Student: How does a small helical binder hold a surface where greasy side chains lie among charged ones? That is the problem at this site on a winged helix DNA-binding protein from Bacillota.

The target is: MDENRRLEGLEEADFLFRRMVRRFVKERDRVSVDGVTLPGLMILNLIIREGEQRLGDLADRLDFTSGAITALCDKLDAAGFAARRRKEDDRRTVLLDITPAGRRMMERNRNVGEACISLLFGDFTEEELALLGRGFRRITDRLDGFSAAIMELARQNAEAPVPVPGQKRPRAARSRYLGY

The starting minibinder, 64 residues long, is: MSKEDYQEILKLEKRARKALHNEGDVKKARKYTKQVKDILKESGNIDTEKGKGIQFDLWLMFIR

Tutor: It has to cover nonpolar surface without leaving polar groups buried and unpaired. This binder works mainly through its third helix, with help from its first. All structures and binding effects here are computed predictions, not laboratory measurements.

Student: Each trial edits the best design so far. What comes of Gly53Ala, in the third helix?

Tutor: Predicted affinity is much higher, and the edit is carried forward. Alanine keeps glycine's backbone hydrogen bond to target Asn45 and adds packing against target Ile48 and Arg49. Its methyl group probably fills a small gap, and may also steady the helix.

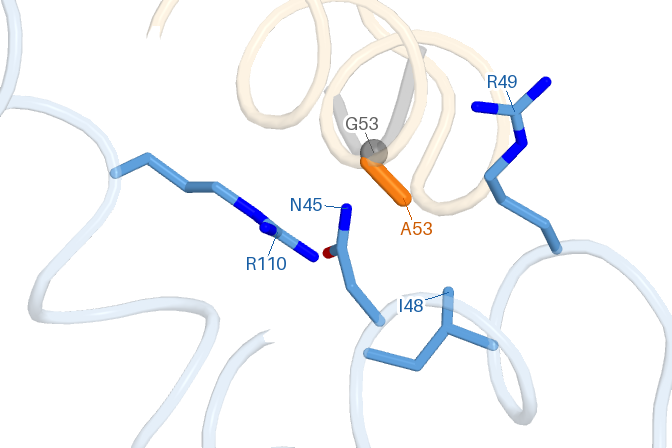
Gly53Ala, with the old side chain in gray, the new in orange, and target Asn45, Ile48, Arg49 and Arg110 in blue. Only one of the repeated predictions is pictured each time, with dashes for its possible hydrogen bonds; the text follows the consensus of the predictions, so the two can differ.

Student: What about Glu49Lys, Ala53Thr and Leu60Met together?

Tutor: They are predicted to be very damaging. No reliable placement of the binder emerges, so the new contacts are unknown. Reversing the charge of binder Glu49, which pairs with target Arg103, is one possible cause, but no edit is isolated.

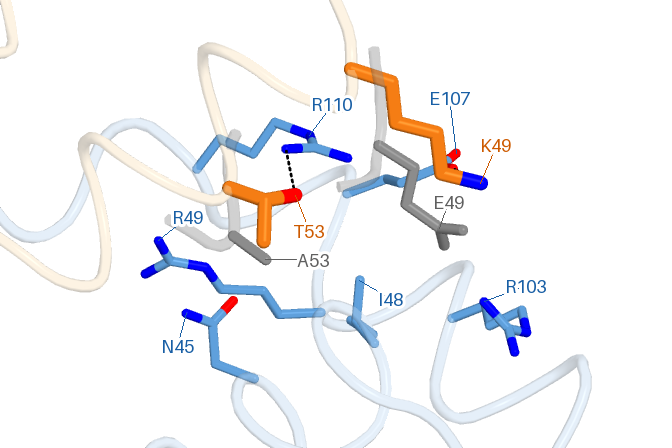
Ala53Thr and Glu49Lys, with target Asn45, Ile48, Arg49 and Arg103.

Student: And Ala53Leu alone?

Tutor: Computed binding goes down sharply. Leucine retains alanine's contacts and reaches target Arg110, but binder Glu49 loses target Ile48 and Arg103, and binder Lys50 leaves target Arg49. The larger side chain seems to displace its neighbors, despite new contacts elsewhere.

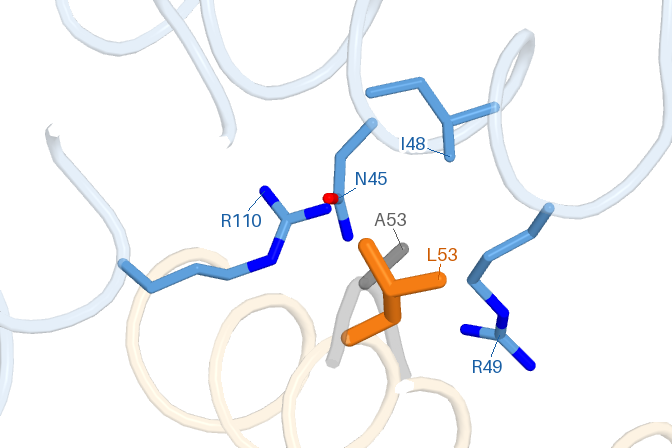
Ala53Leu, with target Asn45, Ile48, Arg49 and Arg110.

Student: How do Lys52Tyr, Gln55Arg and Arg64Phe fare together?

Tutor: They are predicted to be highly advantageous, and all three join Ala53 in the best design so far. At the binder's tail, Arg64 touches target Met42 and the target's own Phe64, whereas the new ring lies against target Arg28, Leu38, Pro39 and Met42. In the third helix, Tyr52 gives up lysine's salt bridge to target Glu107 but still rests on target Arg110. Binder Arg55 grazes target Glu114, where glutamine has no lasting contact. The tail's nonpolar packing is a plausible contributor, though this trial cannot divide the credit.

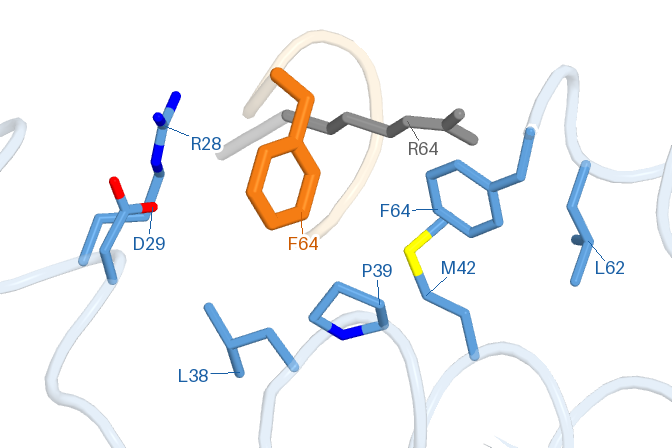
Arg64Phe, with target residues including Arg28, Leu38, Pro39 and Met42.

Student: What does Trp59Glu do, late in the third helix?

Tutor: Predicted affinity is lower. Tryptophan covers target Leu38, Gly113, Cys116 and Ile117. Glutamate gains a hydrogen bond to the backbone of target Glu114 but lets go of Leu38 and Cys116. A charged group is probably a poor substitute for a broad ring on this largely nonpolar patch.

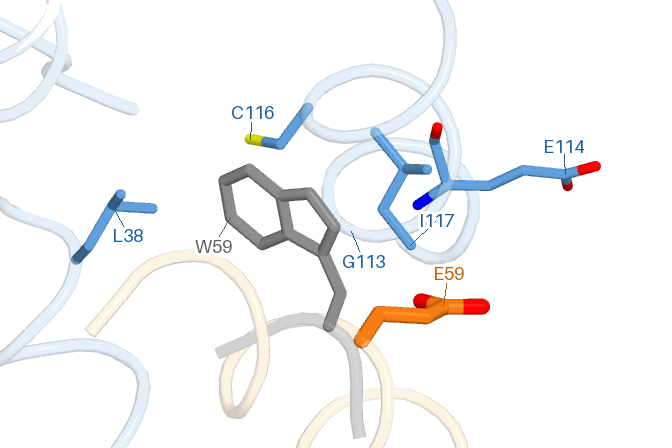
Trp59Glu, with target Leu38, Gly113, Glu114, Cys116 and Ile117.

Student: Back at the tail, what about Phe64Ile?

Tutor: That design is less likely to bind, by the model. Of the ring's four target partners, isoleucine keeps only Leu38, and binder Ile63 loses its backbone hydrogen bond to target Arg28. Being greasy is apparently not enough without the ring's reach.

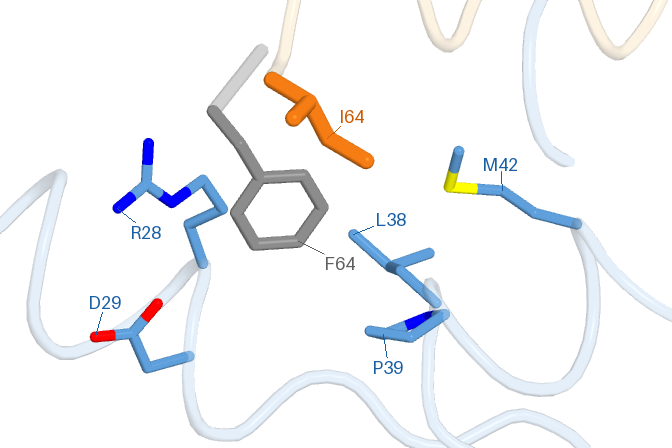
Phe64Ile, with target Arg28, Asp29, Leu38, Pro39 and Met42.

Student: And Phe64Ala?

Tutor: It is predicted to be harmful. Alanine makes no lasting contact with the target patch that phenylalanine covers, which suggests that the ring itself contributes.

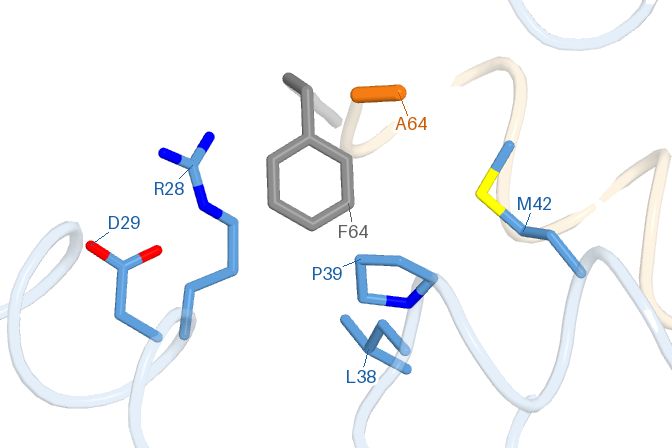
Phe64Ala, with target Arg28, Asp29, Leu38, Pro39 and Met42.

Student: What happens with Phe64Asp?

Tutor: Predicted affinity is far lower. Aspartate loses the ring's packing and forms no steady pairing with target Arg28, despite their opposite charges. A short carboxylate side chain presumably prefers water to this mostly greasy surface.

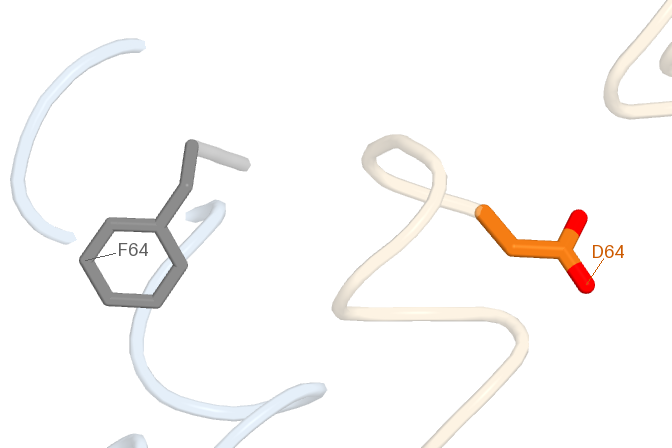
Phe64Asp, with the old binder laid onto the new pose.

Student: In the third helix, how does Asp57Leu fare?

Tutor: Computed binding goes down steeply. Aspartate hydrogen-bonds to target Asn45 and forms a salt bridge with target Arg49, while leucine only brushes them. Those polar groups appear to need a polar partner, so the chemistry that suits the tail does not transfer here.

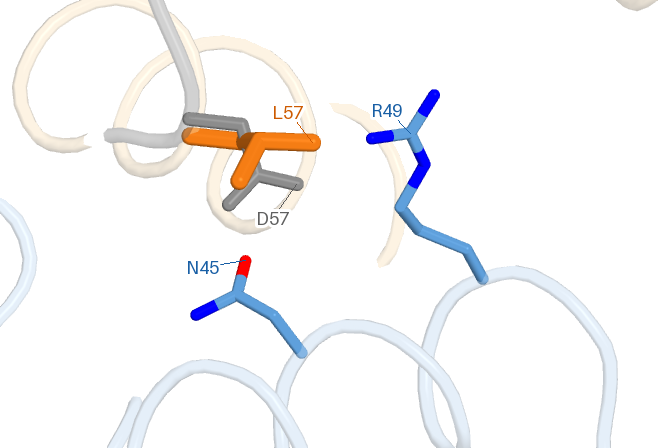
Asp57Leu, with target Asn45 and Arg49.

Student: What of Tyr52Arg, Arg55Gln and Phe64Ile together?

Tutor: The set is predicted to be very harmful. Binder Arg52 gains a salt bridge to target Glu107 but brings its positive charge close to target Arg110. Gln55 loses the faint touch on target Glu114, and Ile64 reaches only target Leu38 and Met42. Phe64Ile alone costs less, so the other edits probably add to the loss, perhaps through charge repulsion.

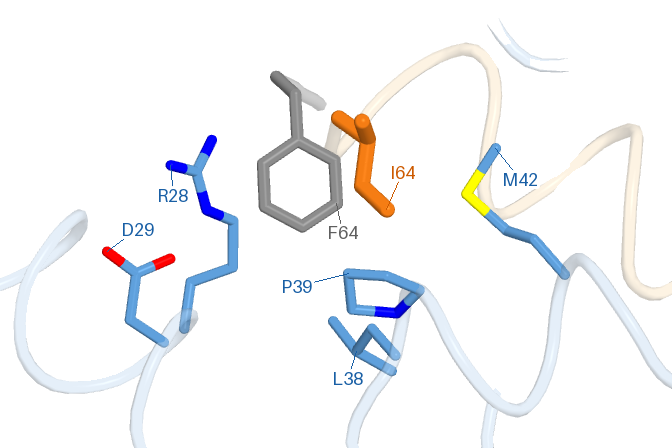
Phe64Ile, with target Arg28, Asp29, Leu38, Pro39 and Met42.

Student: And Ile9His, in the first helix, with Asp57Ser and Phe64Ala?

Tutor: By the model, this design is much less likely to bind. His9 hydrogen-bonds to target Arg49, which isoleucine only skims, and Ser57 hydrogen-bonds to target Asn45 and Arg49. However, aspartate's salt bridge is gone, Ala64 scarcely reaches target Arg28, and binder Tyr6 loses its hold on target Arg49. The new hydrogen bonds seem unable to repay the combined losses.

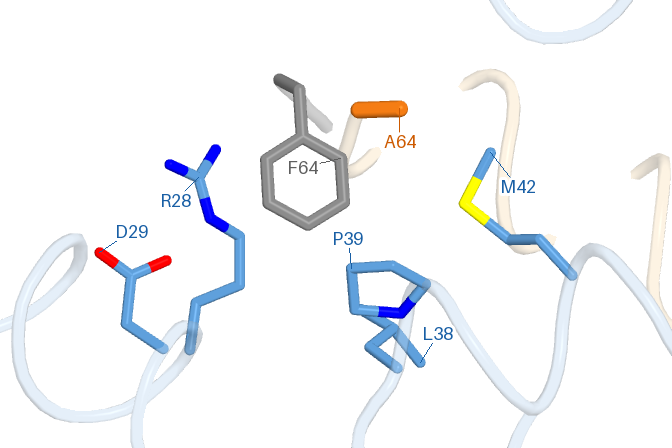
Phe64Ala, with target Arg28, Asp29, Leu38, Pro39 and Met42.

Student: How about Glu49Ser, Lys50Gly and Leu60Phe, all in the third helix?

Tutor: Predicted affinity is much lower. The old side chains meet the target at Ile48 and Arg103, at Arg49, and at Leu38 and Met42, respectively. The new complex is too uncertain for its contacts to explain the result, though glycine generally weakens helices and serine cannot form a salt bridge.

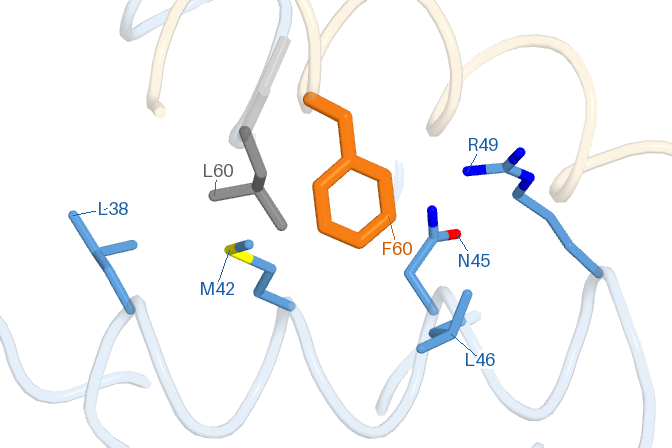
Leu60Phe, with target Leu38, Met42, Asn45, Leu46 and Arg49.

Student: What does Glu49Tyr do by itself?

Tutor: It is predicted to be severely damaging. Tyrosine leans on target Arg103 and Glu107, but glutamate's salt bridge to Arg103 and its contact with target Ile48 disappear. Binder Ala53 also loses its backbone hydrogen bond to target Asn45. The negative charge likely helps anchor this end of the helix.

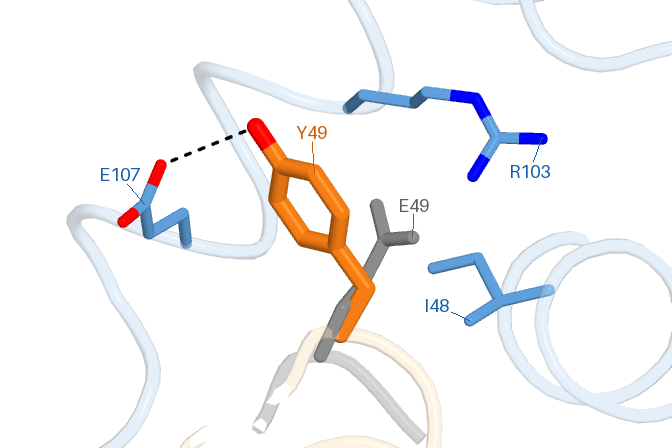
Glu49Tyr, with target Ile48, Arg103 and Glu107.

Student: And Tyr6Phe, Lys50Phe and Ala53Ser together?

Tutor: Computed binding goes down a long way. Without its hydroxyl, binder residue 6 loses hydrogen bonds to target Arg49 and Glu50, while Phe50 rests on that arginine as lysine does. Ser53 adds a hydrogen bond to the backbone of target Asn45 but no longer packs against Asn45 or Arg49, and binder Asp57 loses Asn45 too. Disturbing that cluster may be the cost, but the edits cannot be separated here.

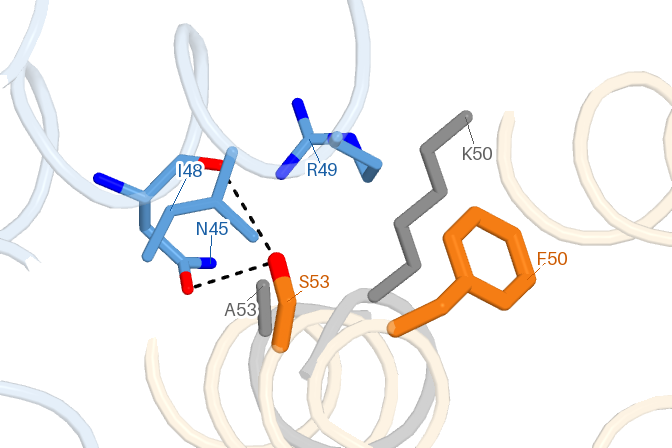
Ala53Ser and Lys50Phe, with target Asn45, Ile48 and Arg49.

Student: What about Phe64His at the tail?

Tutor: Predicted affinity is lower. Histidine is aromatic too, yet it settles on none of phenylalanine's target partners. Its smaller, more polar ring probably suits the patch less well.

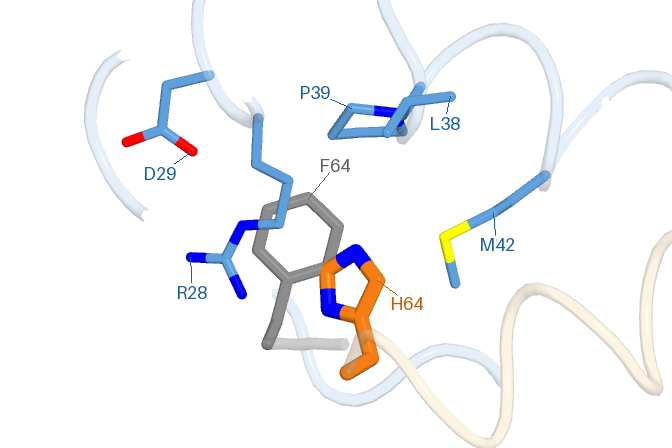
Phe64His, with target Arg28, Asp29, Leu38, Pro39 and Met42.

Student: And Tyr6Val, in the first helix?

Tutor: It is predicted to be tolerated, with computed binding about unchanged, and is not carried forward. Valine gives up tyrosine's hydrogen bonds and packing with target Arg49 and Glu50. Those contacts apparently add little, perhaps because water can replace them.

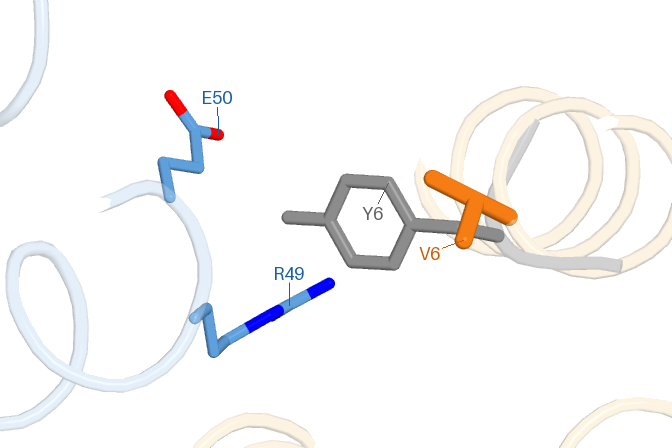
Tyr6Val, with target Arg49 and Glu50.

Student: Which design comes out best overall?

Tutor: The one carrying Lys52Tyr, Gly53Ala, Gln55Arg and Arg64Phe. Its interface is modelled with confidence, and its predicted affinity is far higher than the starting design's.

Its sequence is: MSKEDYQEILKLEKRARKALHNEGDVKKARKYTKQVKDILKESGNIDTEKGYAIRFDLWLMFIF

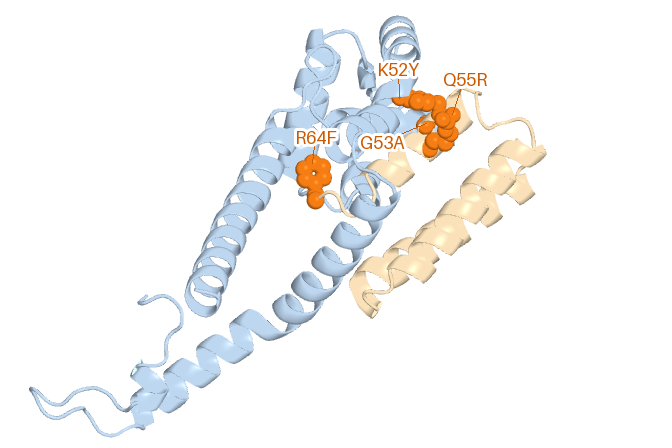
The whole final complex, with the target in pale blue, the binder in pale orange, and side chains that differ from the start as orange spheres.

Student: So what does this target want from a binder?

Tutor: The predictions favor a third helix that meets charge with charge at one end and covers nonpolar surface at the other. Binder positions 49 and 57 favor acids: glutamate facing target Arg103, and aspartate facing target Asn45 and Arg49. Between them, position 53 favors alanine, which fits against target Ile48 and Arg49 and fares much better than glycine or leucine.

Farther along, the predictions favor large hydrophobic rings: Trp59 over target Leu38, Gly113, Cys116 and Ile117, and the tail's Phe64 over target Arg28, Leu38, Pro39 and Met42. Binder Tyr52, Phe56, Leu60 and Ile63 add packing, though no trial isolates their worth, while binder Tyr6 appears replaceable.

They argue against trading either acid for an uncharged, greasy side chain, crowding position 53, or replacing the rings at 59 and 64 with smaller or more polar groups.